Interviewer: The starting design is a 66-residue minibinder against an IS30 family transposase from Bacillota.

The target sequence: MDERPDIVKLHLEIGHWEIDTIVGKRKGKEAVVLTLVEKVTHKFIAIKIRRKDVASVKAALRSLKIYYGSQFATVFKTITADNGTEFAELSQLERYGIVVYFAHPYSSYERAQNERHNRIFRKYVPKGKSIENYSAEQILWFAEDMNSLPRKSLGYDTPDDLFEAYLDTVYAS

The starting design: PIPPPEEWTEAERKKYSRQLGISLLGVVVDYANGLSAEEALRRLEALGVEYGDAPNPAIPAAKRSD

Modelled complex:
Amino acid sequence: MDERPDIVKLHLEIGHWEIDTIVGKRKGKEAVVLTLVEKVTHKFIAIKIRRKDVASVKAALRSLKIYYGSQFATVFKTITADNGTEFAELSQLERYGIVVYFAHPYSSYERAQNERHNRIFRKYVPKGKSIENYSAEQILWFAEDMNSLPRKSLGYDTPDDLFEAYLDTVYAS
Amino acid sequence: PIPPPEEWTEAERKKYSRQLGISLLGVVVDYANGLSAEEALRRLEALGVEYGDAPNPAIPAAKRSD
Repeated sequence: MDERPDIVKLHLEIGHWEIDTIVGKRKGKEAVVLTLVEKVTHKFIAIKIRRKDVASVKAALRSLKIYYGSQFATVFKTITADNGTEFAELSQLERYGIVVYFAHPYSSYERAQNERHNRIFRKYVPKGKSIENYSAEQILWFAEDMNSLPRKSLGYDTPDDLFEAYLDTVYAS
Repeated sequence: PIPPPEEWTEAERKKYSRQLGISLLGVVVDYANGLSAEEALRRLEALGVEYGDAPNPAIPAAKRSD
């Protein structure tokens, strides 16, 4: 039986992400959630960050750099953001070899995976609820719960299974 | 209660590896936000950082130089 996912057979490149923030009750005057979704596997990462600002986004990206280590730019080949001011320094990631794109204003179709995954995430953190009500660990686990669910669009594979298969190839040495 | 590791199925090994990975990411996020290196290392030691899942190369293996 072929153990490789169909997306590998089609030579779909993994490593292309959409980044966004999900705001709570005070619209970024409190903690918010930084989200990243990988376009091929639908792997979703959610990190509680202190504020909707540049410094908080940079701290979260630094944590991902530390976590993924030497393969950070292989795992995150490109990142697409909207023109939010919290992403104003995102291009600094290019020093690591990561290409950063900024979507055109009001071009939600360019970031369709963000929209879908943010809607699912809101089942855990409904609109109008303060992000301060949820611990950093809870936010990480909500994303993991999403990543464990079979997706029809993935041939009923899970985002975790597909993304981890990719990571196995990247860190195999 | 969690069975001993030698009794884990392949699915259980993946599940526990993912749990460890999420906990490790949490420590790293806290470190990036100002948690002291001493406390970050203490939390990593408490998690038993030698768990053998492939997706966590940044923390235990990267620290084995000097």

How does it sit?

Designer: Every structure and outcome here is computed, and none is measured. The binder's first helix does most of the work. Its Arg18 forms salt bridges with target Asp160, Asp161 and Glu164, and its Ile22 rests on target Leu140, Trp141 and Glu144. Binder Gly21, Leu24 and Leu25 gather around target Tyr67, while binder Val28, Val29, Tyr31 and Ala32 cover target Ile47, Ser63 and Ile66. The third helix reaches target Tyr67 and Tyr171.

Interviewer: I22R replaces the isoleucine lying on target Leu140, Trp141 and Glu144. Is this candidate predicted to be stronger or weaker?

Designer: Weaker, it seems. The arginine keeps that packing and adds salt bridges to target Glu137 and Glu144, but binder Gln19 leaves target Trp141. These contacts don't clearly explain the decline. The start remains the incumbent.

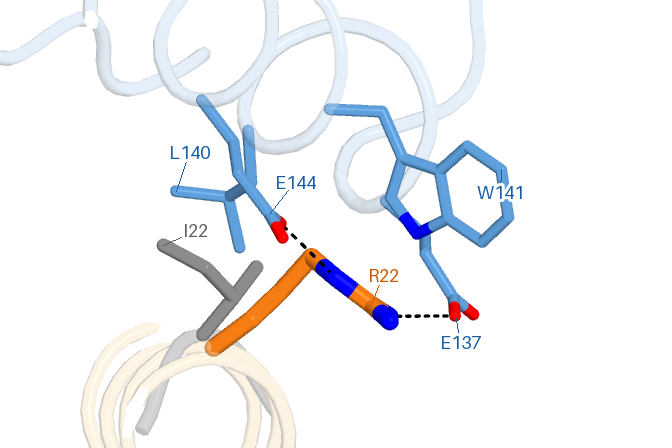
I22R beside target Glu137, Leu140, Trp141 and Glu144, with the old side chain gray, the new one orange and target residues blue. The close-ups each come from a single predicted structure, whose polar contacts are dashed; the discussion ignores those that don't recur across predictions.

Interviewer: Binder Ala54, in a loop, grazes target Tyr171. Will the target be bound less tightly after A54Q?

Designer: No, about equally tightly in the prediction. The glutamine finds no lasting partner, and binder Ile22 loses touch with target Leu140. The extra length seems to offer nothing, so it isn't kept.

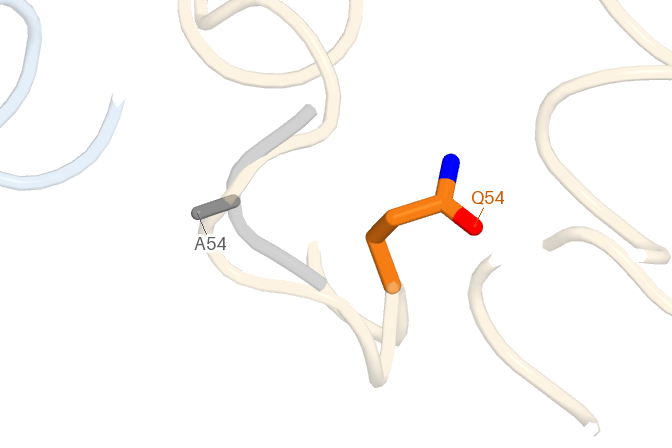
A54Q, with the old binder overlaid on the new pose and no target residue near enough to draw.

Interviewer: In the third helix, binder Ala58 leans on target Tyr67. Would A58V count as affinity-maturing?

Designer: No, predicted affinity stays flat. The valine meets target Leu167 instead, while binder Ile22 and Pro57 lose target Leu140 and Tyr171, respectively. It looks like an even trade of nonpolar contacts.

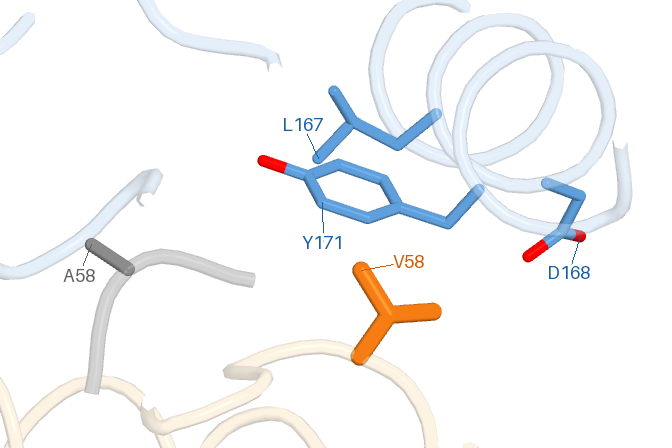
A58V near target Leu167, Asp168 and Tyr171, with the old binder overlaid on the new pose.

Interviewer: Binder Gln19 lies against target Trp141. Is Q19E expected to enhance or reduce affinity?

Designer: Neither. Glutamate is similar in shape, which probably lets it keep that contact. Binder Ile59 takes over from Pro57 on target Tyr171, and binder Tyr31 leaves target Ile66.

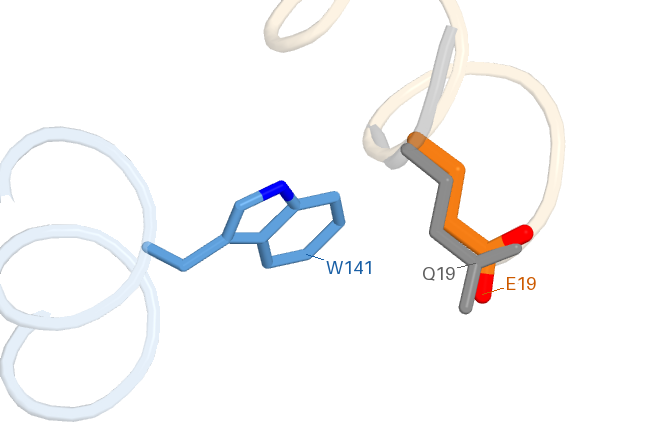
Q19E beside target Trp141.

Interviewer: The binder's loop residue Pro55 just brushes target Leu167. Is P55M predicted to bind more strongly?

Designer: No, it appears comparable. The methionine makes no consistent contact, and the binder repositions. Its Pro60 gains target Tyr67, Tyr68 and Tyr171, perhaps offsetting the contacts its Tyr31 and Pro57 lose. The start is still the incumbent.

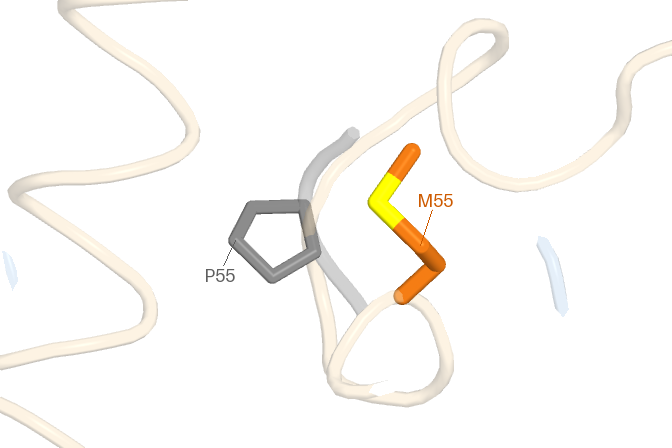
P55M, with the old binder overlaid on the new pose and no target residue within drawing range.

Interviewer: I22Y puts a ring where isoleucine meets target Leu140, Trp141 and Glu144. A stronger or a weaker candidate?

Designer: Far weaker, by the prediction, with no reliable placement on the target. A broad, rigid ring may fit poorly where isoleucine or a flexible arginine can lie.

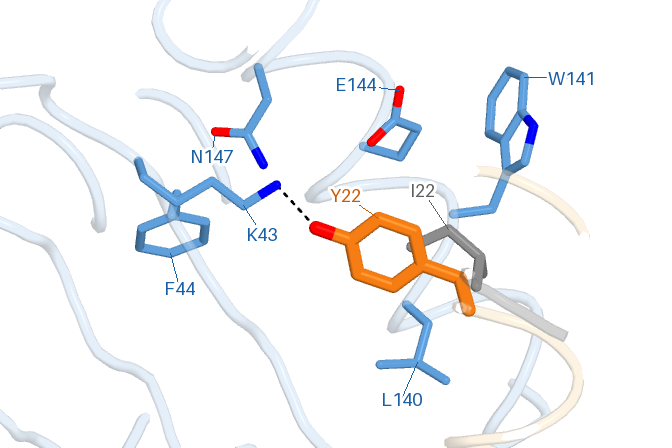
I22Y with target Lys43, Phe44, Leu140, Trp141, Glu144 and Asn147.

Interviewer: Binder Val29 sits against target Ile47 and Ser63. Will the target be bound less tightly after V29D?

Designer: Yes, far less tightly, according to the prediction. No convincing pose emerges. Burying a carboxylate against the target's isoleucine would strip away its water with little in return, which is the likely cost.

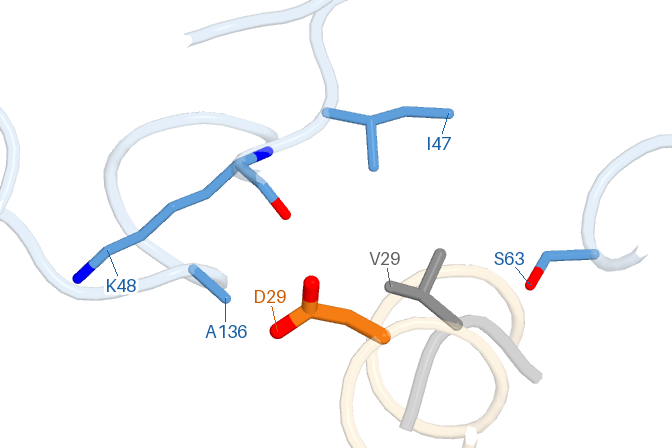
V29D with target Ile47, Lys48, Ser63 and Ala136.

Interviewer: Binder Gly26 hardly reaches target Leu140, and binder Ala58 rests on target Tyr67. Would G26A+A58V mature affinity?

Designer: No, modelled affinity stays level. The new alanine contacts target Glu137, while the valine only skims target Tyr67. Since A58V alone is also neutral, a methyl group at position 26 seems tolerated. Neither is carried forward.

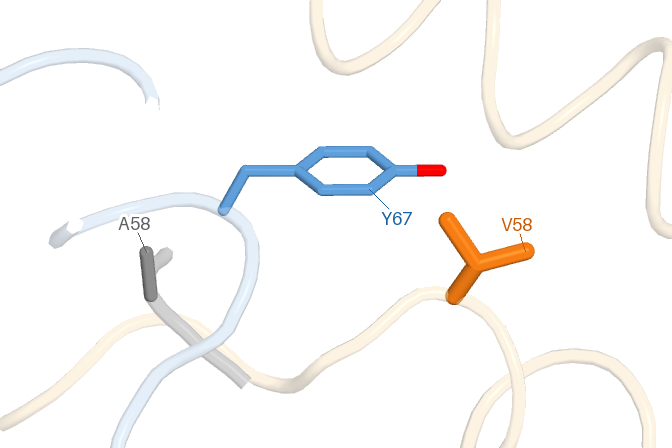
A58V from G26A+A58V beside target Tyr67, with the old binder overlaid on the new pose.

Interviewer: R18N+I22F changes both the arginine bridging target Asp160, Asp161 and Glu164 and the isoleucine on target Leu140, Trp141 and Glu144. Enhancing or reducing?

Designer: Expected to be sharply reducing, and the pose is uncertain. Losing the charge and adding a ring could both hurt, but this candidate can't separate them.

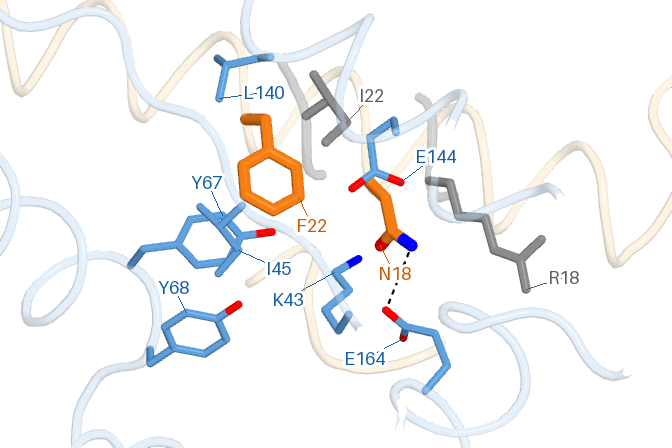
R18N+I22F with target residues including Tyr67, Leu140, Glu144 and Glu164.

Interviewer: R18L alters only the binder arginine facing that acidic cluster. Is it predicted to bind more strongly?

Designer: No, it appears to bind more weakly. The leucine settles on target Glu144, the binder moves, and its Pro60 replaces Pro57 on target Tyr171. Nonpolar packing probably can't make up for the salt bridges.

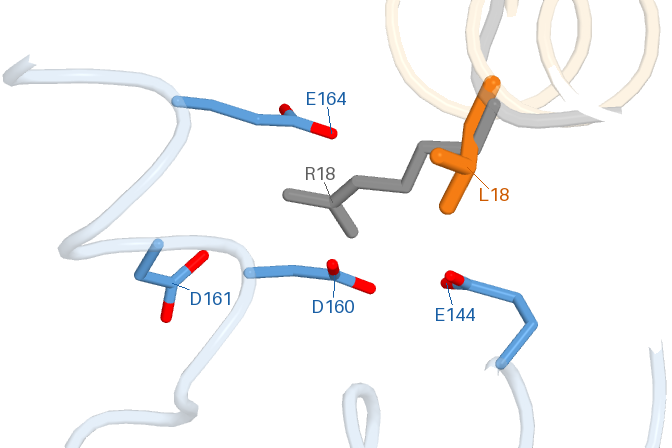
R18L with target Glu144, Asp160, Asp161 and Glu164.

Interviewer: I22R+D53K replaces the isoleucine on target Leu140, Trp141 and Glu144, along with a loop aspartate that has no stable target contact. Stronger or weaker?

Designer: Stronger, the prediction suggests, and it becomes the incumbent. Binder Arg22 again keeps the packing and bridges to target Glu137 and Glu144. The pose changes, with binder Gln19 leaving target Trp141 and binder Pro57 leaving target Tyr171. Because I22R alone does worse, D53K makes the difference in this pairing, although the lysine has no steady partner. Reversing that charge may suit the acidic target surface at a distance.

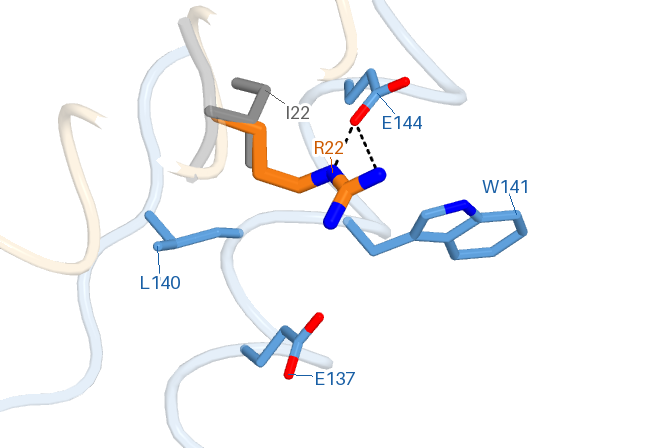
I22R from I22R+D53K with target Glu137, Leu140, Trp141 and Glu144.

Interviewer: In this incumbent, binder Ala54 makes no lasting contact. Will A54P loosen the hold on the target?

Designer: Yes, predicted binding is much looser. The binder shifts, and the proline only grazes target Tyr67. Placed just before binder Pro55, it may force the loop into an unhelpful shape.

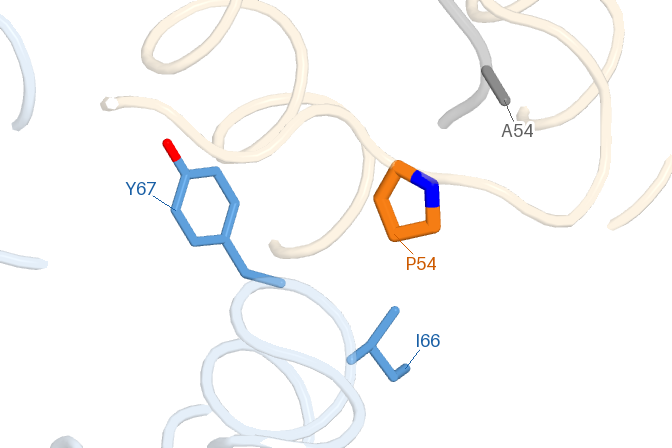
A54P near target Ile66 and Tyr67, with the old binder overlaid on the new pose.

Interviewer: Binder Arg18 now lies against target Asp160 and forms a salt bridge with it. Would R18K mature affinity?

Designer: No, it severely erodes predicted affinity, leaving no trustworthy pose. Positive charge alone seems insufficient. Arginine's reach and its flat, hydrogen-bonding guanidinium group may both matter.

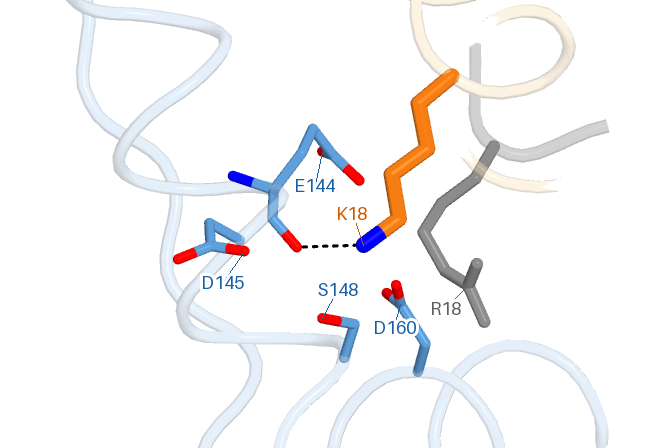
R18K with target Glu144, Asp145, Ser148 and Asp160.

Interviewer: Binder Ala32 nestles against target Ser63. Is A32Q expected to enhance or reduce affinity?

Designer: To reduce it greatly. The binder can't be placed with confidence. The helix probably runs too close to the target here to accommodate glutamine.

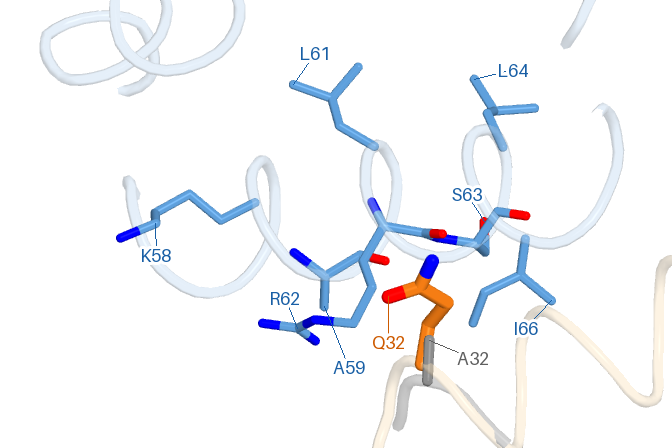
A32Q overlaid on the earlier design's pose, with target residues including Ala59, Arg62, Ser63 and Ile66.

Interviewer: Binder Arg22 bridges target Glu137 and Glu144, and binder Val29 covers target Ile47 and Ser63. Is R22H+V29Y predicted to bind more strongly?

Designer: No, it appears to bind far more weakly, without a dependable pose. Histidine is shorter and mostly neutral, and tyrosine may crowd the valine's site. Either or both could be responsible.

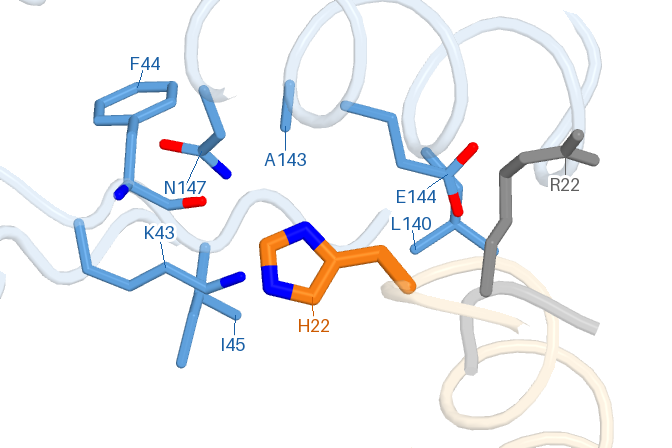
R22H from R22H+V29Y with target residues including Lys43, Leu140 and Glu144.

Interviewer: G26E adds an acidic side chain where the binder's glycine lightly touches target Leu140. A stronger or a weaker candidate?

Designer: Much weaker in the prediction, and no clear pose forms. Alanine is tolerated here in an earlier pair and reaches target Glu137, so glutamate may be both too large and repelled by that acid.

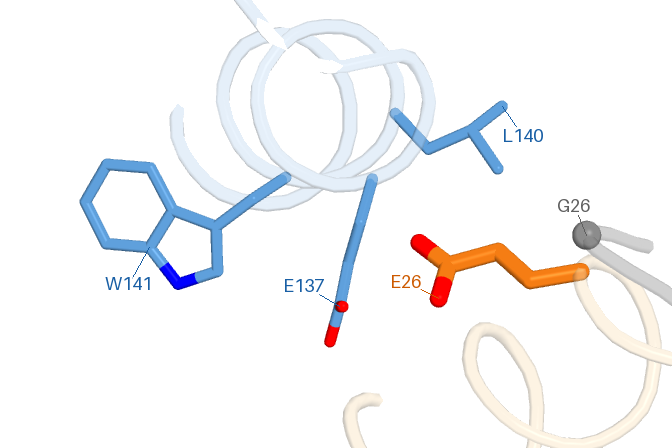
G26E overlaid on the earlier design's pose, with target Glu137, Leu140 and Trp141.

Interviewer: In the incumbent, binder Leu24 only skims target Tyr67. Will the target be bound less tightly after L24A?

Designer: No, it is predicted to be bound more tightly, so L24A joins I22R+D53K. The alanine's own contact is just as faint. However, binder Pro55 now rests on target Tyr67 and Tyr68, and binder Ala58 and target Ile66 form a backbone-to-backbone hydrogen bond. Trimming the leucine may let the loop and third helix move in.

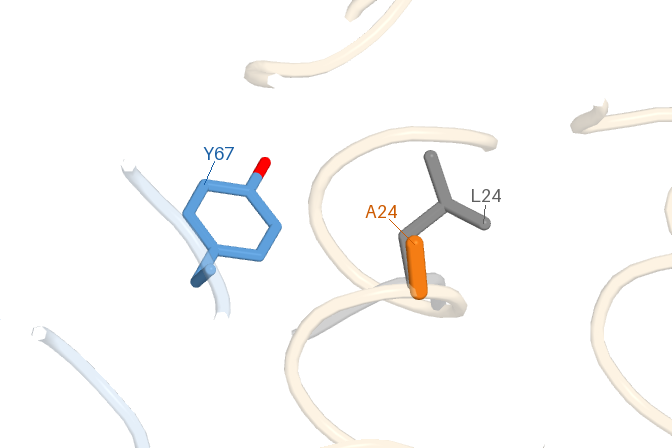
L24A beside target Tyr67.

Interviewer: Binder Lys63, in the third helix, has no regular partner on the target. Would K63I be affinity-maturing?

Designer: Yes, predicted affinity rises greatly, making this the incumbent. The isoleucine merely brushes target Ile66, but elsewhere binder Lys53 gains a salt bridge to target Asp168. Target Tyr67 gains a hydrogen bond with binder Asn56 and packing from binder Ile59, while binder Ala58 loses its backbone bond. The benefit looks indirect, perhaps from better seating of the third helix.

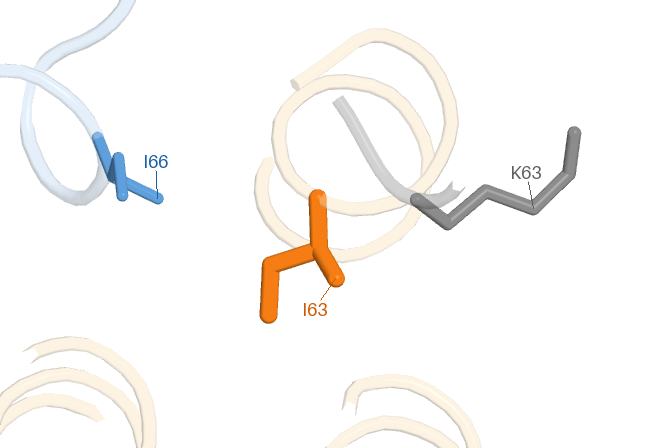
K63I beside target Ile66, with the old binder overlaid on the new pose.

Interviewer: The backbone of binder Gly21 hydrogen-bonds to target Tyr67. Is G21M expected to enhance or reduce affinity?

Designer: To reduce it, so glycine stays. The hydrogen bond survives, and the contacts don't explain the loss. Crowding near the tyrosine is one possibility.

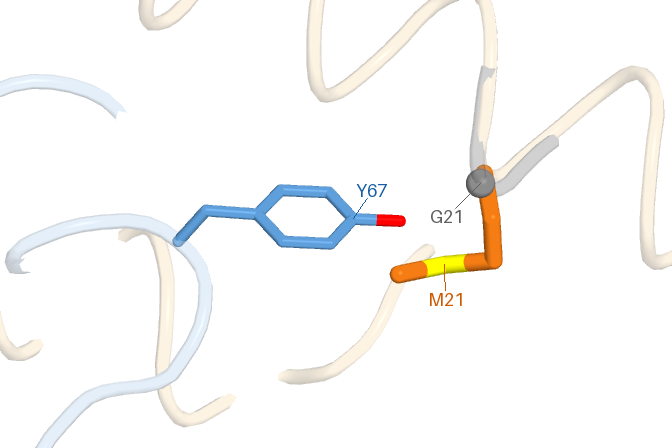
G21M beside target Tyr67.

Interviewer: Which design ranks best overall?

Designer: The one with I22R+L24A+D53K+K63I. It is predicted to bind far better than the start, with a confidently modelled interface.

Its sequence: PIPPPEEWTEAERKKYSRQLGRSALGVVVDYANGLSAEEALRRLEALGVEYGKAPNPAIPAAIRSD

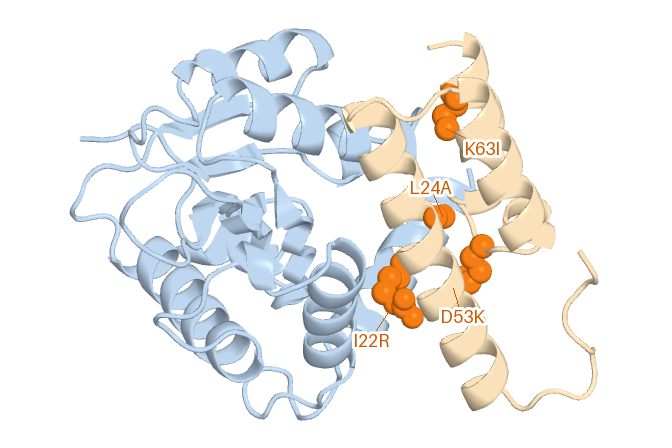
The whole final complex, with the target pale blue, the binder pale orange and side chains that differ from the start as orange spheres.

Interviewer: What does this target want from a binder?

Designer: The predictions favor positive charge facing its acidic surface. Binder Arg18 engages target Asp160, Asp161 and Glu164, and neither lysine nor leucine stands in for it. Binder Arg22 spans target Glu137 and Glu144, but comes out ahead only alongside binder Lys53, which ultimately reaches target Asp168. Further salt bridges join binder Lys14 to target Asp161 and binder Asp66 to target Arg62.

They also favor compact, nonpolar packing, with binder Leu25 on target Tyr67 and Leu140, and binder Val28, Val29 and Ala32 around target Ser63. Small residues suit binder positions 21, 24 and 26, and isoleucine beats lysine at 63. That combination accompanies a loop and third helix that close around target Tyr67.

On the binder, they argue against acids at 26 and 29, aromatic rings at 22, added bulk at 21 and 32, and proline at 54.